Interviewer: The target is the molecular chaperone Tir from Chlamydiia, with this sequence: MIPLAQFCKQLSLDLGLEEPLKEETPGVFNLAVEEDMIIKISTVGEGVSFYAFLCECPKENVELFLTDIMDANLYGYITRNAVLGLSEDGNQLTLSHTIDYNIDYKTFNELLQDFYNVAIFWREQTLNNLNVNRQ

The starting minibinder is: SRTLELMIAAARGYAEIMATLERKEALLRIVREVNPDRVDEVRRELDANGGDDPRVAHRVHGRFFAEEFEAAGSDDPIVSRILEFLMSDDALN

The predicted pose of the binder on its target:
């Protein structure tokens, strides 16, 4: 099992946070990032899960947008194996990545960096391309 | 439209299933929302095959939605793109 509290303590030091990340509920930490995004970091099985709300979905060309996110999920290297999804009401774009096995801090930090980079990429692409951003 | 509702449910459902270890129950919640008459059928399939296994959950999710799109008479070319993803469990390796 990942010692998530210890990982989040080390992460707080590495990021230079004024206050260490707090355990919001058992096994759950919230990391606020510069883009007004919160990455939820949770224990799952032996490992960890990352989750973030990215932005509102486009109001136009929704079918093409849904095709884009499902194409991205198919070619997992574009999302670095994270999964694009929707909020319960279908109006918000989300990103998640679940690693269900034990990892060390170096790997945890690298996966979190990848997750952040993918999250920023898809948020910016969605906000800047109201109709289509084809691959 | 029914096709759009199915697209939204498929995309949301896939992310929910892949985000949890309890994939069987996550998929059954989506099935109940989309077509409650098929819940018992899908539960039996998931029970028989180990529905918390991510490859099983992916395959059953894809088959369920492919059948729902067909039943809705969805012939939009965009549906074909979505079905390619939903039915292609080996391309994600």
């Amino acid at each position: 099992m990942i010692p998530l509290a210890q990982f989040c303590k080390q992460l707080s030091l590495d990021l230079g946070l004024e206050e260490p990340l707090k355990e919001e509920t058992p096994g759950v930490f919230n990391l606020a990032v510069e883009e007004d995004m919160i990455i939820k970091i949770s224990t799952v099985g032996e490992g960890v899960s990352f989750y973030a709300f990215l932005c509102e979905c486009p109001k136009e060309n929704v079918e093409l947008f849904l095709t884009d996110i499902m194409d991205a999920n198919l070619y997992g290297y574009i999302t670095r194996n994270a999964v694009l999804g929707l909020s319960e009401d279908g109006n918000q774009l989300t990103l998640s990545h679940t690693i269900d096995y034990n990892i060390d801090y170096k790997t945890f930090n690298e996966l979190l960096q990848d997750f952040y980079n993918v999250a920023i990429f898809w948020r910016e692409q969605t906000l800047n391309n109201l109709n289509v951003n084809r691959q | 439209s029914r096709t759009l509702e199915l697209m939204i449910a498929a995309a949301r459902g896939y992310a929910e299933i892949m985000a949890t270890l309890e994939r069987k129950e996550a998929l059954l919640r989506i099935v109940r929302e989309v077509n409650p008459d098929r819940v018992d059928e899908v539960r039996r399939e998931l029970d028989a095959n180990g529905g918390d296994d991510p490859r099983v959950a992916h395959r059953v999710h894809g088959r369920f939605f492919a059948e729902e799109f067909e039943a809705a008479g969805s012939d939009d070319p965009i549906v074909s793109r979505i079905l390619e993803f939903l039915m292609s469990d080996d391309a994600l390796n």

Designer: All structures and binding outcomes here come from computer predictions of the complex, not from measurements.

Interviewer: The first variant changes the binder's Arg12 to Ile, Leu86 to Trp and Leu92 to Val. What do the old residues touch?

Designer: Arg12 lies against the target's Leu86 and Glu88, the binder's own Leu86 meets target Met70, and Leu92 has no lasting contact. The variant ranks about level, so the start remains the working design. Ile12 keeps only target Leu86, Trp86 grazes target Leu74, and Val92 stays clear. A new salt bridge from binder Arg23 to target Asp100 may offset the lost packing.

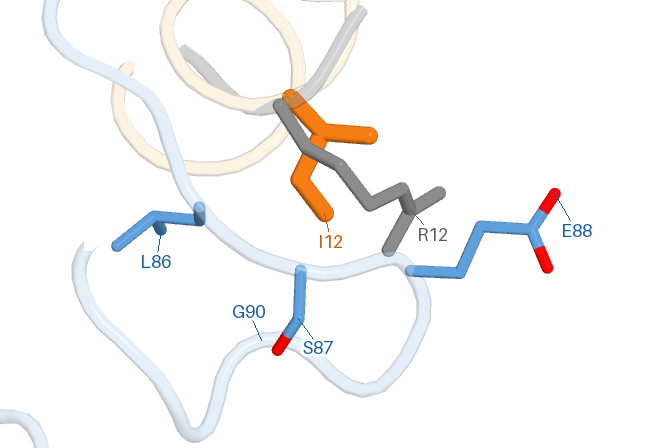
Arg12 to Ile beside target Leu86 and Glu88, with the old side chain gray, the new one orange and target residues blue. Only one of the repeated predictions is pictured each time, with dashes for its possible hydrogen bonds; the text follows the consensus of the predictions, so the two can differ.

Interviewer: What about the binder's Ile82 to Thr?

Designer: Ile82, in helix 5, rests on target Met70. The prediction hardly moves, and Ile stays. Thr reaches the same methionine, which suggests that either small, branched side chain makes a similar contribution.

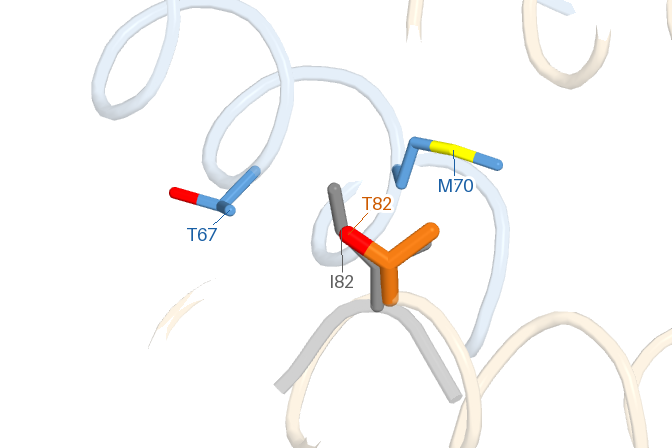
Ile82 to Thr, with target Thr67 and Met70.

Interviewer: And Ile78 to Ala, in the same helix?

Designer: Ile78 touches the target's Glu63 and Leu64. The calculation shows no real preference, so the working design stands. Ala keeps Glu63 and loses Leu64, a contact that apparently matters little.

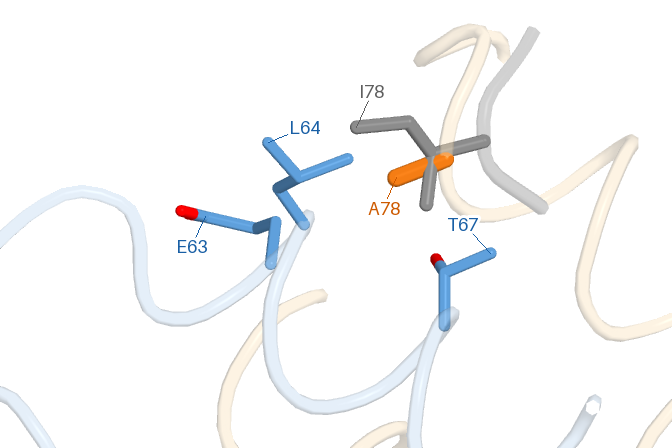
Ile78 to Ala, with target Glu63, Leu64 and Thr67.

Interviewer: How do Tyr14 to His, Ala19 to Pro and Leu92 to Tyr fare together?

Designer: Binder Tyr14 covers target Val83, Ala19 makes a backbone hydrogen bond to target Thr98, and Leu92 is free of the target. This variant comes out far behind in the prediction, with no reliable placement, and is dropped. Proline lacks a backbone NH and could distort the end of helix 1, while His offers Val83 less hydrophobic surface. Either could be responsible.

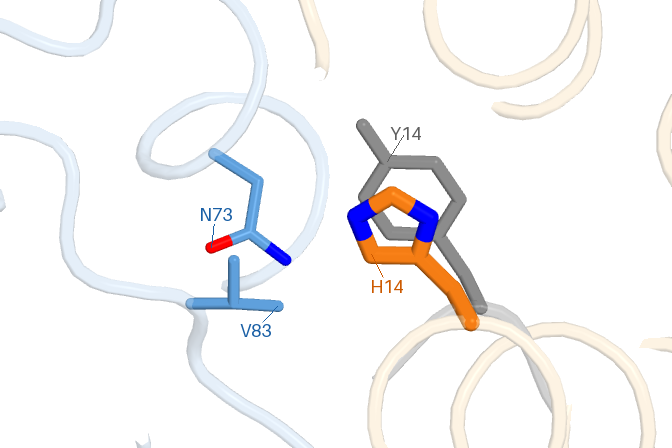
Tyr14 to His, with target Asn73 and Val83.

Interviewer: What happens with Ile82 to Phe?

Designer: Again the old contact is target Met70. Phe is predicted to stabilize the complex greatly, and it enters the working design. The ring spans the target's Leu66 and Met70, while binder Ile78 gains target Thr67 and binder Ala11 loses Met70. Aromatic rings pack well against methionine, and this one probably fills space that Ile and Thr both leave open.

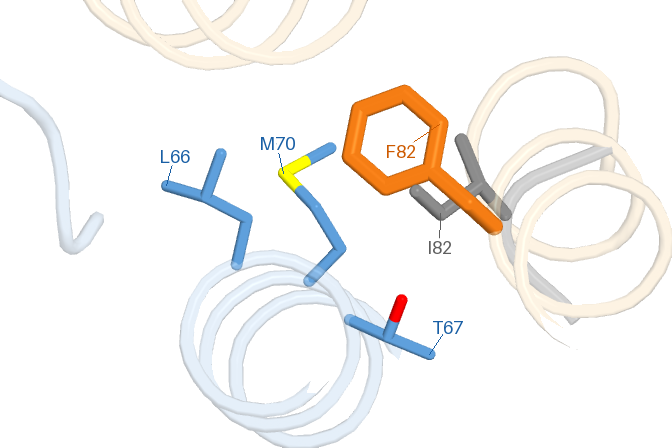
Ile82 to Phe, with target Leu66, Thr67 and Met70.

Interviewer: Next come Leu4 to Glu, Ala11 to Ile and His58 to Leu.

Designer: Binder Leu4 sits on the target's Val62 and Glu63, Ala11 reaches only target Leu86, and His58 has no stable contact. The variant ranks higher, and all three replacements carry forward. Ile11 nestles among the target's Leu66, Ile69, Met70, Gly85 and Leu86, filling a hydrophobic hollow between helix and strand. That is the likeliest source of the gain, though it is not tested alone. Glu4 keeps the old contacts but puts a negative charge near Glu63, and Leu58 stays off the interface. Binder Arg23 also pairs with target Asp100.

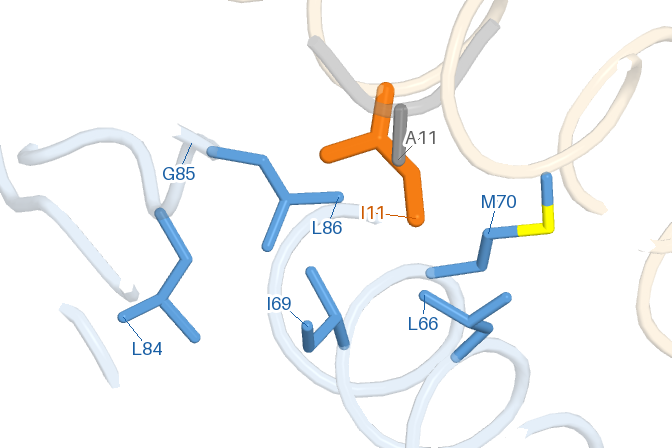
Ala11 to Ile, among target Leu66, Ile69, Met70, Gly85 and Leu86.

Interviewer: What does Ile78 to Ala do in this background?

Designer: Ile78 now leans on target Thr67. The ranking is essentially unchanged, and Ile stays. Ala also reaches Thr67, and losing a hydrogen bond from binder Arg81 to target Tyr75 has no evident cost.

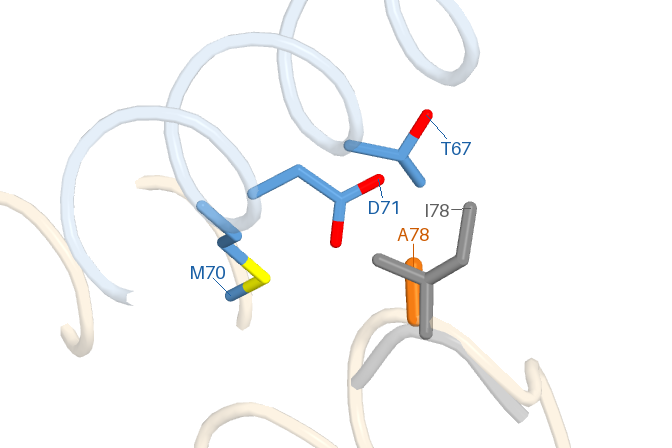
Ile78 to Ala, with target Thr67, Met70 and Asp71.

Interviewer: Take Ile8 to Val, Ala10 to Leu and Met18 to Arg, all in helix 1.

Designer: Ile8 contacts the target's Leu66 and Leu86, Ala10 just brushes Met70, and Met18 lies on Val83. The calculation favors this variant, which becomes the working design. Val8 keeps both leucines, and Arg18 still meets Val83, presumably through its hydrocarbon stem. Leu10 now presses on Met70, and binder Phe82 gains target Asn73. Fuller burial of Met70 is a plausible reason, but the three replacements share the credit.

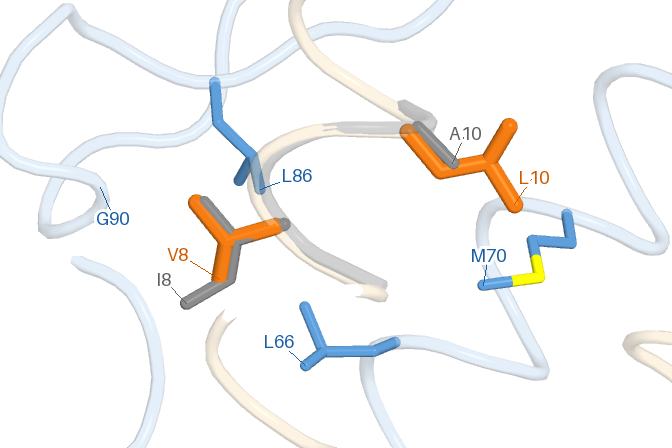
Ile8 to Val and Ala10 to Leu, with target Leu66, Met70 and Leu86.

Interviewer: And Arg12 to Leu, Arg18 to Lys and Phe82 to Leu?

Designer: Arg12 touches the target's Leu86 and Glu88, Arg18 touches Val83, and Phe82 now covers Met70, Asn73 and Leu74. The set is strongly disfavored by the calculation and is not kept. Lys18 holds Val83, but Leu12 loses target Leu86, Leu82 loses Asn73, and binder Val79 leaves Met70. Thinner packing without the ring may explain much of this, as position 12 tolerates Ile in the first variant.

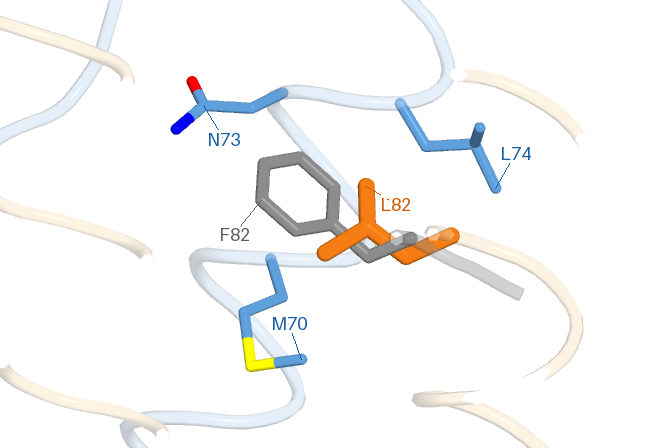
Phe82 to Leu, with target Met70, Asn73 and Leu74.

Interviewer: What of Thr3 to Tyr, Ile11 to Gln and Val79 to Trp?

Designer: Binder Thr3 skims target Glu63, Ile11 fills the hydrophobic hollow, and Val79 meets target Met70. The variant ranks far lower, with no dependable binding arrangement, and is discarded. Gln would bury a polar amide among greasy side chains, and Trp might crowd Met70, though their effects cannot be separated.

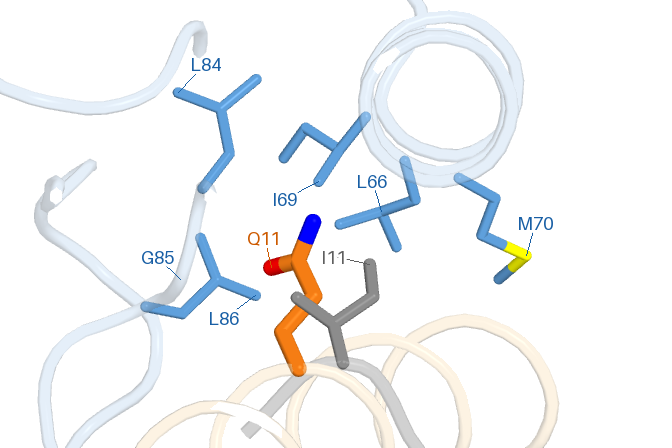
Ile11 to Gln, laid onto the working design's pose, with target Leu66, Ile69, Met70 and Leu86.

Interviewer: Ile78 to Ala comes up again. What is it touching now?

Designer: Ile78 contacts the target's Thr67 and Asp71. The prediction is about even, so nothing changes. Ala retains only Thr67, which binder Met7 loses. The larger side chain seems dispensable here.

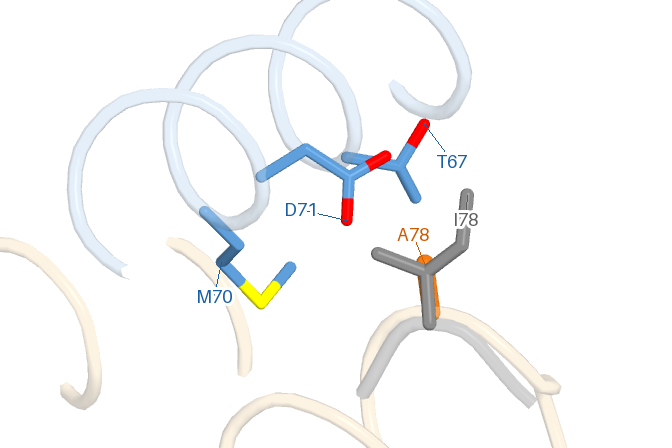
Ile78 to Ala, beside target Thr67, Met70 and Asp71.

Interviewer: How about Leu21 to Met?

Designer: Leu21, in the loop after helix 1, rests on target Val44. The two designs rank alike, and Leu stays. Met makes the same contact, as expected of a similarly sized hydrophobic residue.

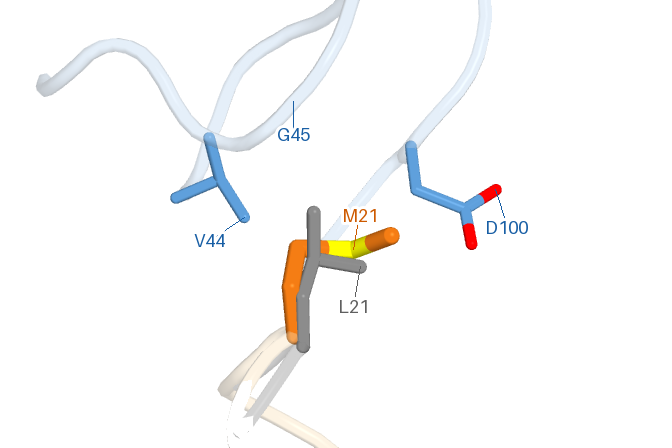
Leu21 to Met, with target Val44, Gly45 and Asp100.

Interviewer: Then Arg12 to Pro, Leu21 to Lys and Phe85 to Ile?

Designer: Arg12 lies on the target's Leu86 and Glu88, Leu21 on Val44, and Phe85 on Leu74. Together the replacements are predicted to destabilize the complex severely, leaving its geometry uncertain, and none is kept. A proline in mid-helix could disrupt helix 1, which supplies much of the interface. A charge beside Val44 and less cover for Leu74 may add to the loss.

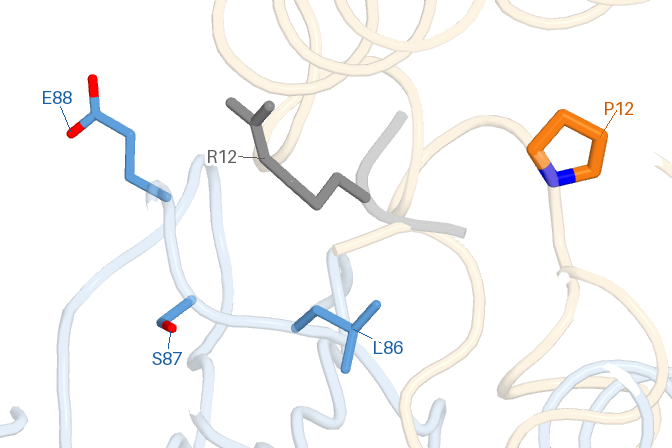
Arg12 to Pro, laid onto the working design's pose, with target Leu86, Ser87 and Glu88.

Interviewer: What about Leu21 to Ile, Arg81 to Lys and Phe82 to Leu?

Designer: Leu21 meets target Val44, Arg81 forms a salt bridge with target Asp71 and lies along Leu74, and Phe82 covers Met70, Asn73 and Leu74. This variant comes out behind in the prediction and is set aside. Ile21 shifts to target Gly45, Leu82 again misses Asn73, and Lys81 loses the salt bridge, only grazing Leu74 and Tyr75. Arginine's reach and broad charged tip may matter as well as its charge. A new hydrogen bond from binder Arg18 to the backbone of target Asn81 apparently does not compensate.

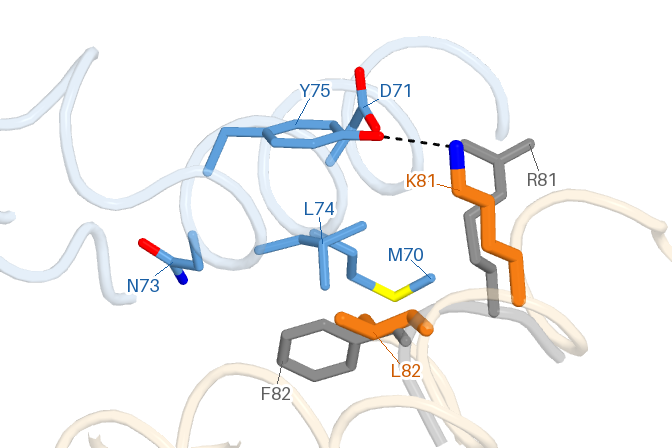
Phe82 to Leu and Arg81 to Lys, with target Met70, Asp71, Asn73, Leu74 and Tyr75.

Interviewer: And Ile78 to Ser?

Designer: Ile78 touches the target's Thr67 and Asp71. The calculation is largely indifferent, and Ile remains. Ser keeps Thr67, while binder Met7 loses that contact and Leu10 loses target Met70. This position seems to accept even a small polar residue.

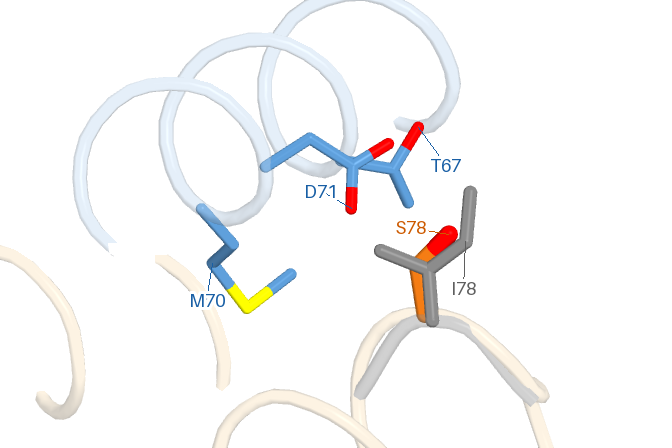
Ile78 to Ser, with target Thr67, Met70 and Asp71.

Interviewer: How do Met7 to Ser, Val8 to Ser and Arg18 to Tyr do?

Designer: Met7 stretches across the target's Glu63, Leu66, Thr67 and Met70, Val8 bridges Leu66 and Leu86, and Arg18 lies on Val83. The variant ranks much lower, has no trustworthy docked structure, and is dropped. Two serines would strip hydrophobic surface from helix 1 and could weaken the helix itself. The part played by Tyr18 is unclear.

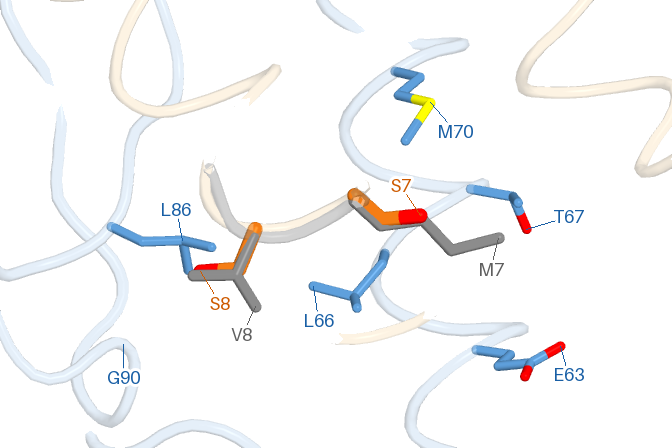
Met7 to Ser and Val8 to Ser, laid onto the working design's pose, with target Glu63, Leu66, Thr67, Met70 and Leu86.

Interviewer: Which design is best overall?

Designer: The one carrying Leu4 to Glu, Ile8 to Val, Ala10 to Leu, Ala11 to Ile, Met18 to Arg, His58 to Leu and Ile82 to Phe. It ranks far above the start, with a confidently predicted interface. Its sequence is: SRTEELMVALIRGYAEIRATLERKEALLRIVREVNPDRVDEVRRELDANGGDDPRVALRVHGRFFAEEFEAAGSDDPIVSRFLEFLMSDDALN

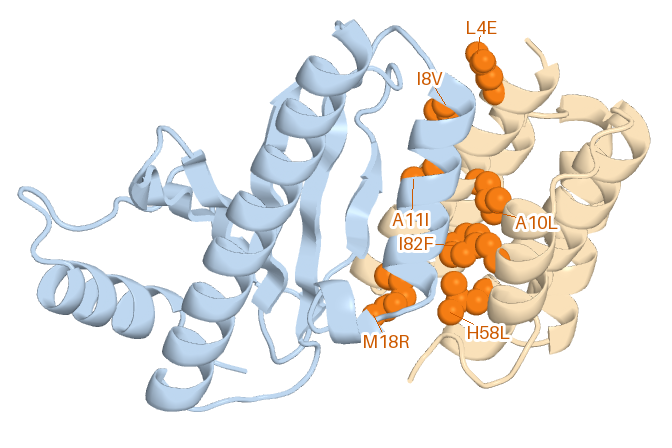
The whole final complex, with the target pale blue, the binder pale orange and side chains that differ from the start as orange spheres.

Interviewer: So what does this target want from a binder?

Designer: The predictions favor close hydrophobic packing around the target's Leu66, Met70 and Leu86. The clearest case is an aromatic ring at binder position 82, the only gain traced to a single replacement. Evidence from combined replacements supports Ile at 11, flanked by the nonpolar Met7, Val8 and Leu10.

Around that core, the favored design has binder Tyr14 and Arg18 on target Val83, Leu21 on Val44, Phe85 on Leu74, and the Ala19 backbone bonded to Thr98. Its Arg81 and Arg23 pair with target Asp71 and Asp100. Position 78 tolerates small side chains, and 21 accepts Met.

The predictions argue against variants with proline in helix 1, polar residues at 7, 8 or 11, Leu in place of Phe82, or Lys in place of Arg81, although each of those appears only alongside other replacements.